Target, non-specific lipid-transfer protein 2 from Pentapetalae: VTCSPVQLSPCLGPINSGAPSPTTCCQKLREQRPCLCGYLKNPSLRQYVNSPNARKLASNCGVPVPQC

Starting antibody Fv: VH: QVQLVQSGAEVKKPGASVKVSCKASGYTFTKYAISWVRQAPGQGIEWMGWILPLVDYANYAQKVQGRVTMTTDRSTSTAYMDLRSLRSDDTAVYYCARESPMFLAPPGEEEEDPVWGQGTTVTVSS VL: DVVMTQSPLSLPVTLGQPASISCRSSQSLSDSYGDANLNWFQQRPGQSPRRLIYKVSNRDSGVPDRFSGSGSGTDFTLKISRVEAEDVGFYYCMQKLGFTATFGGGTKVEIK

Here is the predicted structure of the unmutated complex.
């Protein structure tokens, strides 16, 4: 998979406000799963993808959160 | 060289709207976020929100939610901030700033220095 | 919303002497890795703001090493080891927690 944070743009609503997750968001999150450790190591991205809403989103989408 | 050039000063009456433009050059417009802040005379800096031009996603400060719309025109590399229902306490200098990519940065990219526009004075008076 | 409180509001300093500015947040700015997105800005009279420090302690390019940042959790400090005439102006802390940002109220640094 090509790692690109912009591919998670369907998830911006759920991450920002806790809005319901569109099917497209979960699909992109699963597709980008191999990239998540790289995103978590980037301080600029980490505060978005490692928030309470982002963890809730990962759980709701059934995407395992990797150990980095 | 990276530049943000803002539209000129505006004088408005209460209840009107203002739309400030911010034309970017010298970089890939869709690679970065554009933030908007303002500063009332003799006062500190207030963050208003940001927009991601690539995906047209904007997030606004709670104080201005409902009165502000941030947009971009990718074909002209220009960001806009539209503030409606103006009040006298909206009198301020408005700045746009290019900031480090939020959702767009590849993993491992360094934090880049922000680039600021020159400011646009908006005066709201009866 | 996260409230950022700066002190002092005004800081008269003798040239060549140190200066210290405090910033306190209403909630912890630390993420689960212990990092915080706390930034410091300088605004010289009549100019746009300029970021000095990002992520608590990292200087932006071209920022003199007399500027340093420190702190964690809710308490953060900007220090100028030896104030120079060009350092006159306003200093603001700014947090970016999640999708929002908040500036502190500002500290005016002036030469007495």
């Amino acid at each position: 998979v090509t790692c690109s944070p912009v591919q998670l743009s369907p998830c911006l609503g759920p991450i920002n406000s806790g809005a319901p997750s569109p099917t497209t968001c979960c699909q992109k999150l699963r597709e980008q799963r191999p990239c998540l450790c790289g995103y978590l190591k980037n301080p600029s991205l980490r505060q978005y993808v490692n928030s309470p809403n982002a963890r809730k989103l990962a759980s709701n989408c059934g995407v395992p959160v990797p150990q980095c | 060289q990276v530049q943000l050039v803002q539209s000129g000063a505006e004088v408005k009456k209460p209840g009107a709207s203002v739309k400030v433009s911010c034309k970017a050059s010298g970089y890939t417009f869709t690679k970065y976020a554009i933030s908007w802040v303002r500063q009332a005379p003799g006062q500190g800096i207030e963050w208003m929100g940001w927009i991601l031009p690539l995906v047209d996603y904007a997030n606004y400060a709670q104080k201005v939610q409902g009165r502000v719309t941030m947009t971009t025109d990718r074909s002209t590399s220009t960001a806009y901030m539209d503030l409606r229902s103006l009040r006298s306490d909206d009198t301020a200098v408005y700045y746009c700033a290019r900031e480090s990519p939020m959702f767009l940065a590849p993993p491992g990219e360094e934090e880049e220095d922000p680039v600021w526009g020159q400011g646009t004075t908006v005066t709201v008076s009866s | 919303d996260v409230v950022m409180t700066q002190s002092p509001l005004s800081l008269p300093v003798t040239l060549g002497q140190p200066a210290s500015i405090s910033c306190r947040s209403s909630q912890s700015l630390s993420d689960s890795y212990g990092d915080a997105n706390l930034n410091w800005f300088q605004q010289r009279p009549g100019q746009s703001p300029r970021r000095l420090i990002y992520k608590v302690s990292n200087r932006d390019s071209g920022v003199p090493d007399r500027f340093s940042g420190s702190g964690s959790g809710t308490d953060f400090t900007l220090k100028i080891s030896r104030v120079e005439a060009e350092d006159v102006g306003f200093y603001y802390c700014m947090q970016k927690l999640g999708f929002t940002a908040t500036f502190g109220g500002g500290t005016k640094v002036e030469i007495k």

The site is a helical surface spanning target residues P5 to N16 and L40 to N50. Heavy chain (HC) and light chain (LC) residues are numbered sequentially along each chain, and residues without a chain label belong to the target. All structures and binding outcomes here are computed predictions, with no experiment behind them. Each candidate is built on, and compared with, the best design so far, called the template.

## Candidate 1: HC Y57L/G108Q

In CDR-H2, HC Y57 rests against L12 and hydrogen-bonds to N16, while HC G108 in CDR-H3 has no stable target contact. The Y57L/G108Q variant is predicted to bind less strongly, and the template stays. No reliable pose emerges. Leucine cannot supply the hydrogen bond, which may matter, but the effects of the two replacements cannot be separated.

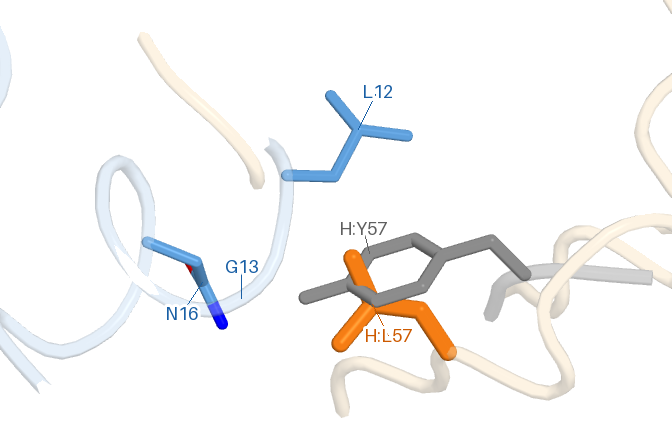
HC Y57L near L12, G13 and N16, with the old side chain gray, the new one orange and target residues blue. Throughout, dashed lines are the polar contacts of just the one model drawn; only those that persist from model to model count as bonds in the text.

## Candidate 2: LC Y33W

LC Y33 in CDR-L1 lies against R46. The Y33W variant's modelled engagement with the target remains about steady, so it is not adopted. Tryptophan keeps the R46 contact and also reaches N50. Either aromatic ring seems to provide an adequate surface for the arginine.

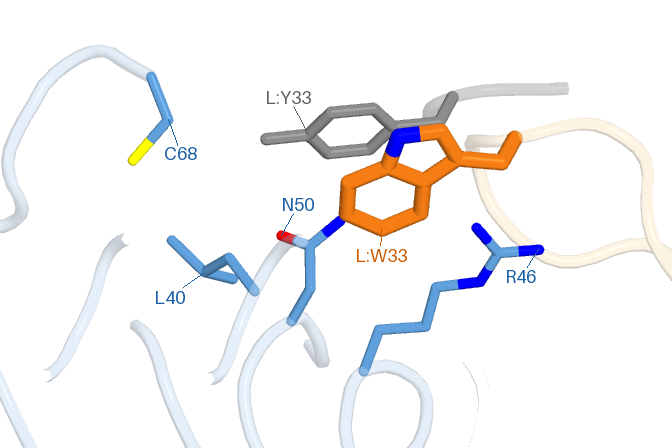
LC Y33W with L40, R46, N50 and C68.

## Candidate 3: HC F103W, LC L97H

HC F103 in CDR-H3 contacts P5 and L12, and LC L97 in CDR-L3 only grazes Q47. Carrying both replacements, the binder is predicted to bind much like the template, which is retained. Tryptophan meets L8, S9, L12 and Y48, while histidine stays marginal. Elsewhere, HC Y57 gains contact with G13 and LC S32 hydrogen-bonds to R46. The hydrophobic patch apparently accommodates a larger ring, though the pair brings no net benefit.

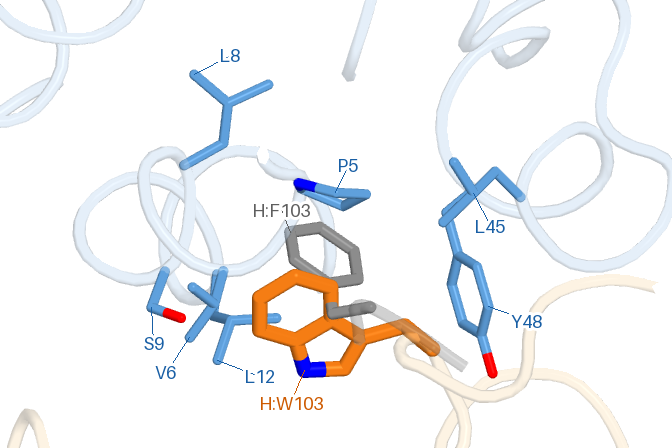
HC F103W with P5, V6, L8, S9, L12, L45 and Y48.

## Candidate 4: HC P101H

Here HC P101H is examined, at a CDR-H3 proline that only brushes S44. Predicted binding is enhanced, and this variant becomes the template. Histidine both lies against Y48 and hydrogen-bonds to it. HC M102 also gains contacts with S44 and L45, and HC Y57 with G13. A polar ring plausibly suits Y48 because it can engage both the aromatic surface and the hydroxyl.

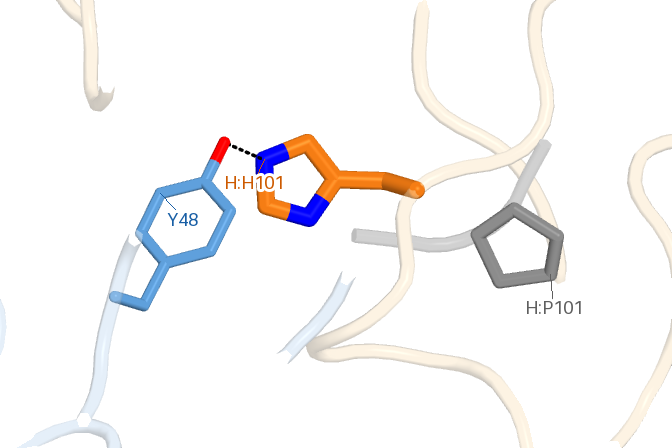
HC P101H beside Y48.

## Candidate 5: HC G108L

HC G108 now sits at the fringe of N42. If the binder is edited by G108L, it is expected to bind about as strongly, so the template is unchanged. Leucine hardly reaches N42 either, suggesting that added bulk here finds little target surface to cover.

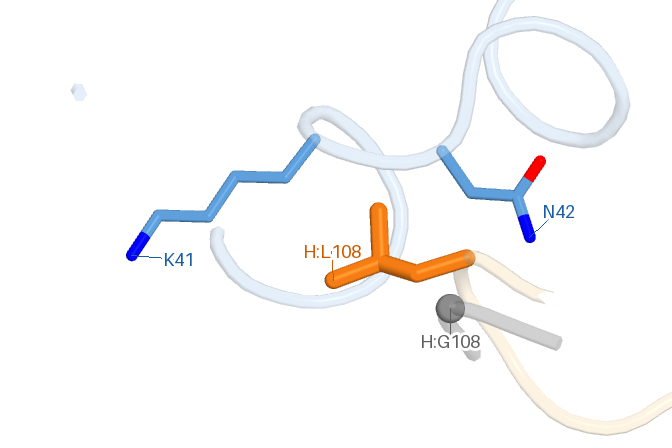
HC G108L near K41 and N42.

## Candidate 6: HC F103Y

In the current template, HC F103 nestles among P5, V6, L8, S9 and L12, with a hydrogen bond between its backbone and that of V6. The F103Y variant is predicted to bind far less strongly and is discarded. It yields no dependable pose. Tyrosine adds only a hydroxyl, which may be costly to bury in these largely nonpolar surroundings.

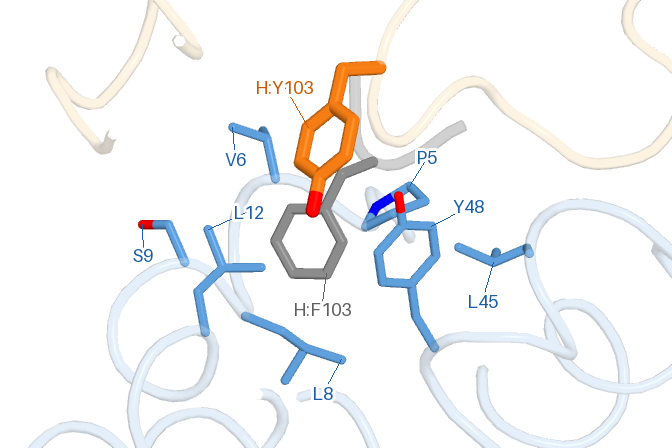
HC F103Y overlaid on the template's pose, with P5, V6, L8, S9, L12, L45 and Y48.

## Candidate 7: HC E111H, LC Y33D

HC E111 in CDR-H3 has only a glancing contact with S44, and LC Y33 lies against R46. This variant's computed engagement with the target weakens, and the template stands. Histidine finds no stable partner. The new aspartate forms a salt bridge with R46, but LC D35 loses its own, and the contacts of HC L54 with V6 and HC P107 with Y39 disappear. Giving up a ring merely to relocate a salt bridge may be a poor trade, although the HC replacement could also contribute.

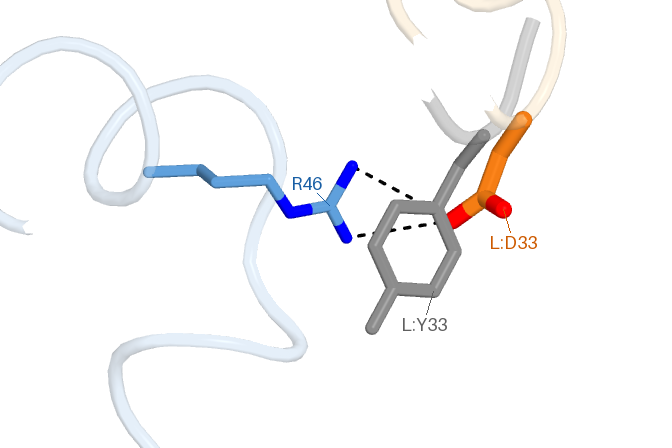
LC Y33D beside R46, with the old binder overlaid on the new pose.

## Candidate 8: HC G108S, LC F99S

HC G108 is peripheral, near N42, whereas LC F99 in CDR-L3 contacts L12, I15, N16 and Y48. Carrying both serines, the binder is predicted to bind far worse than the template and is set aside. No pose is modelled with confidence. Since HC position 108 tolerates leucine, the likelier cause is the loss of the phenyl ring that spans both segments of the site, though neither replacement is tested alone.

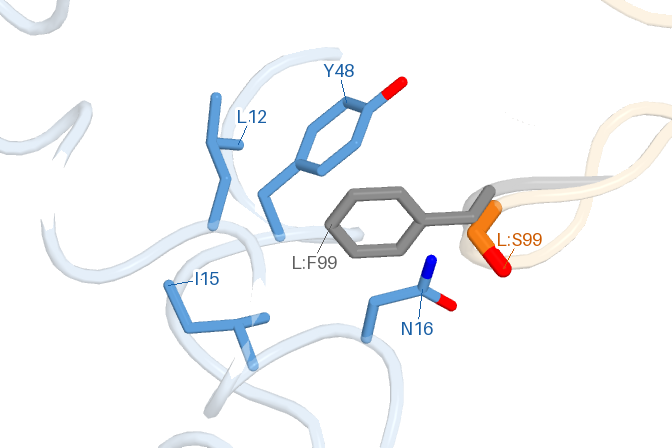
LC F99S overlaid on the template's pose, with L12, I15, N16 and Y48.

## Candidate 9: HC N59D

Here HC N59D is examined, at a CDR-H2 asparagine that hydrogen-bonds to N16. Predicted binding is greatly diminished, and the template is kept. Aspartate still hydrogen-bonds to N16, so the contacts do not explain the drop. One possibility is that a charge is poorly solvated in this position.

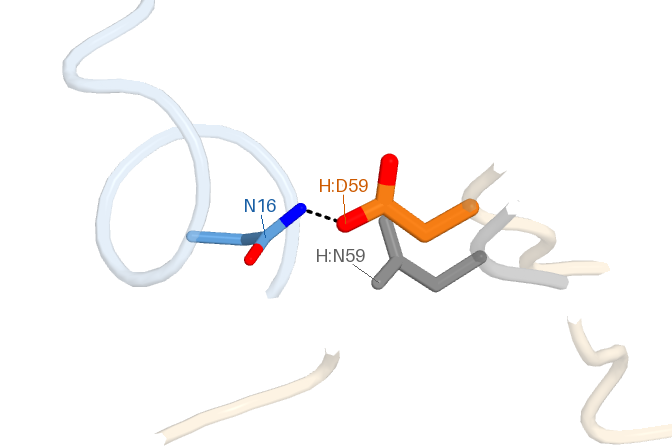
HC N59D beside N16.

## Candidate 10: HC N59M

Methionine takes the place of the same asparagine, a hydrogen-bond partner of N16. With N59M, the binder is expected to bind less strongly, so asparagine stays. Methionine touches N16 without a hydrogen bond. HC Y57 trades its N16 bond and its nonpolar G13 contact for a bond to the G13 backbone, and HC H101 loses its bond to Y48. New contacts of HC V55 with V6 and HC F103 with L45 apparently fail to compensate. Together, the two variants suggest a preference for a neutral polar group.

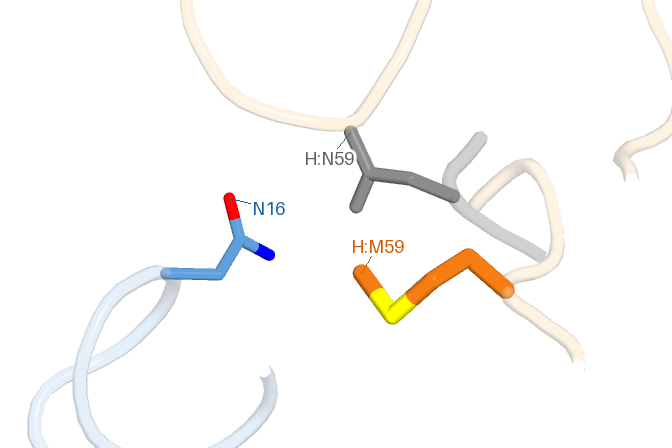
HC N59M beside N16.

## Candidate 11: HC L54R, LC N37D

HC L54 in CDR-H2 contacts V6, and LC N37 in CDR-L1 now only skims Q47. The double variant is predicted to bind more strongly and becomes the template. Arginine keeps the V6 contact, presumably through its aliphatic stem, aspartate remains marginal at Q47, and HC P107 loses contact with Y39. These contacts do not account for the gain. Extra negative charge in the loop facing R46 might help, but neither replacement can be credited individually.

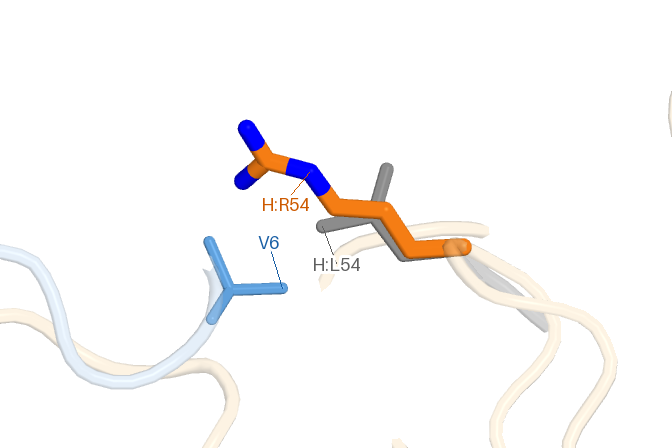
HC L54R beside V6.

## Candidate 12: HC Y57L/A105P

HC Y57 covers L12 and G13 and hydrogen-bonds to N16, while HC A105 in CDR-H3 makes slight contact with P5. The Y57L/A105P variant's modelled engagement with the target falls sharply, and the template holds. No credible pose is found. A second setback involving Y57L points toward a need for tyrosine, though proline could also distort CDR-H3.

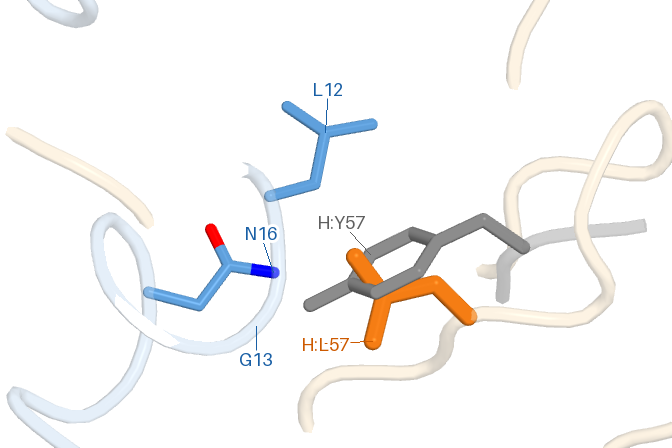
HC Y57L with L12, G13 and N16.

## Candidate 13: HC F103L

HC F103 occupies the patch formed by P5, V6, L8, S9 and L12. Carrying F103L, the binder is predicted to bind worse than the template and is not taken forward. Leucine keeps P5, L12 and the backbone bond to V6 and touches Y48, but gives up L8 and S9. HC Y57 loses G13, and the LC G98 backbone loses its hydrogen bond to Y48. A smaller hydrophobic side chain seems to preserve the pose while filling the space less well.

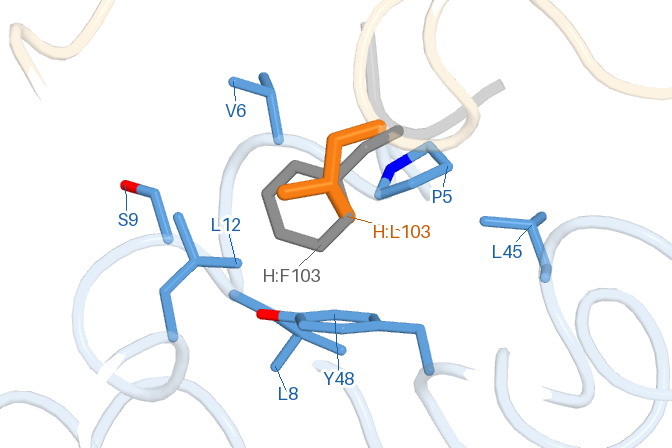
HC F103L with P5, V6, L8, S9, L12, L45 and Y48.

## Candidate 14: HC Y57P, LC D31E

Here HC Y57P and LC D31E are examined together. The tyrosine engages L12, G13 and N16, and the CDR-L1 aspartate forms a salt bridge with R46. Predicted binding is severely reduced, leaving the template in place. The pose is too uncertain to read. Glutamate preserves the charge, whereas proline removes the aromatic ring and hydroxyl and constrains the backbone, making it the likelier, though unproven, cause.

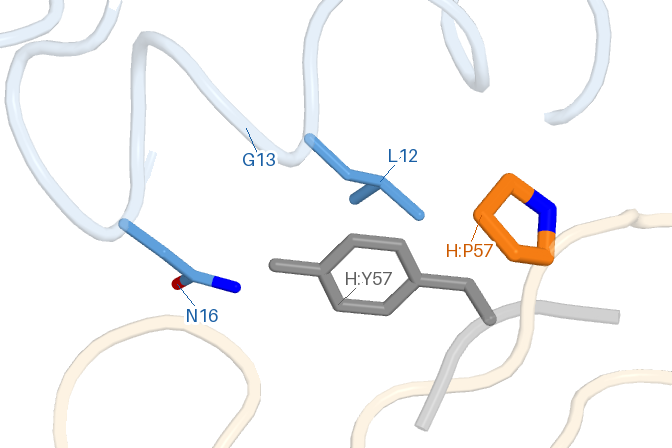
HC Y57P with L12, G13 and N16.

## Candidate 15: HC F103S

Serine replaces the phenylalanine seated among P5, V6, L8, S9 and L12. With F103S, the binder is expected to bind much less strongly, so phenylalanine remains. No trustworthy pose results. A small polar side chain probably leaves the hydrophobic patch uncovered, consistent with the milder loss for leucine and the apparent tolerance of tryptophan.

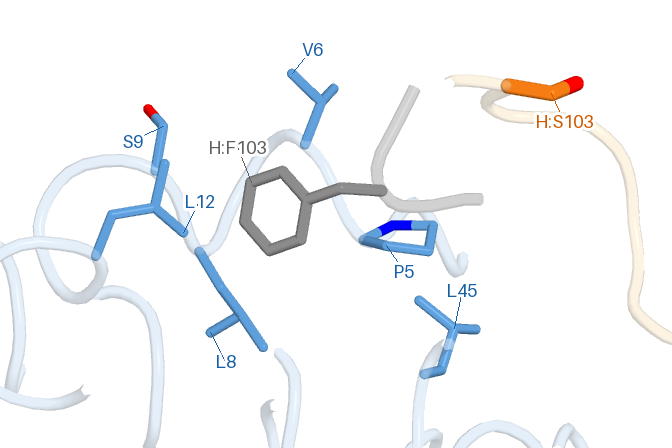
HC F103S overlaid on the template's pose, with P5, V6, L8, S9, L12 and L45.

## Candidate 16: HC M102P

HC M102 in CDR-H3 rests against S44 and L45. The M102P variant is predicted to bind more strongly and becomes the template. Proline keeps both contacts and adds Y48. Its compact ring may fit this surface more closely while stiffening the loop between HC H101 and HC F103.

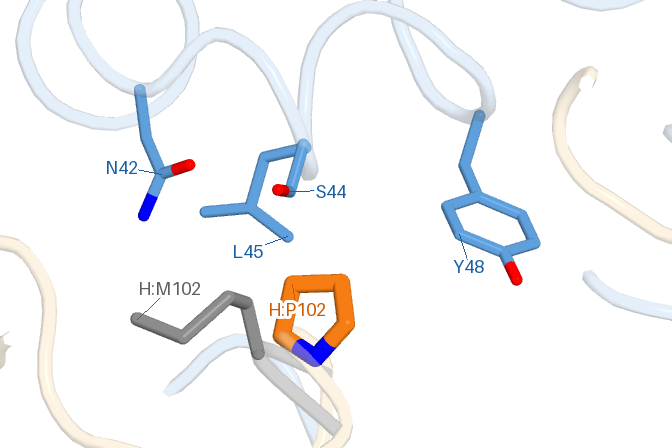
HC M102P with N42, S44, L45 and Y48.

## Final design and target preferences

The best design carries HC L54R/P101H/M102P and LC N37D. It has a confidently modelled interface and is predicted to bind far better than the starting Fv.

Final sequence: VH: QVQLVQSGAEVKKPGASVKVSCKASGYTFTKYAISWVRQAPGQGIEWMGWILPRVDYANYAQKVQGRVTMTTDRSTSTAYMDLRSLRSDDTAVYYCARESHPFLAPPGEEEEDPVWGQGTTVTVSS VL: DVVMTQSPLSLPVTLGQPASISCRSSQSLSDSYGDADLNWFQQRPGQSPRRLIYKVSNRDSGVPDRFSGSGSGTDFTLKISRVEAEDVGFYYCMQKLGFTATFGGGTKVEIK

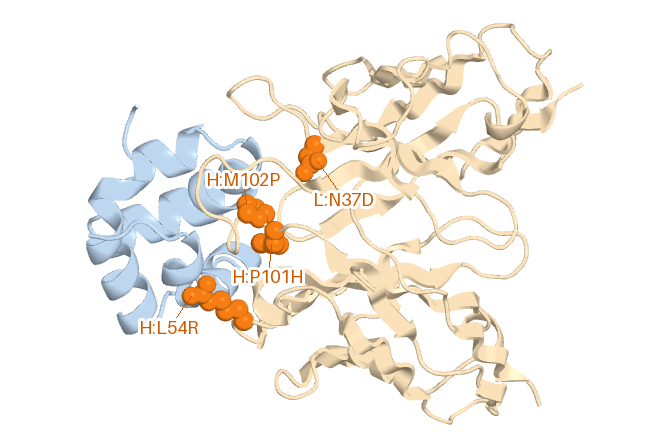
The final complex, with the target pale blue, the binder pale orange and side chains that differ from the start as orange spheres.

The predictions favor a hydrophobic core of large rings: HC F103 against P5, L8, L12, L45 and Y48, and LC F99 against L12, I15, N16 and Y48. Beside it, they favor a hydrogen-bonding ring at HC 101 and proline at HC 102, both meeting Y48. N16 appears best served by tyrosine at HC 57 and a neutral amide at HC 59. R46 is matched by the acidic LC D31 and D35 and an aromatic residue at LC 33. HC R54 and LC D37 are supported only as a pair, and bulk at HC 108 offers no evident gain.

The predictions argue against smaller or hydroxyl-bearing side chains at HC 103, and against aspartate or methionine at HC 59. Less certainly, because the evidence comes from paired replacements, they also disfavor removing the aromatic rings at HC 57, LC 33 and LC 99.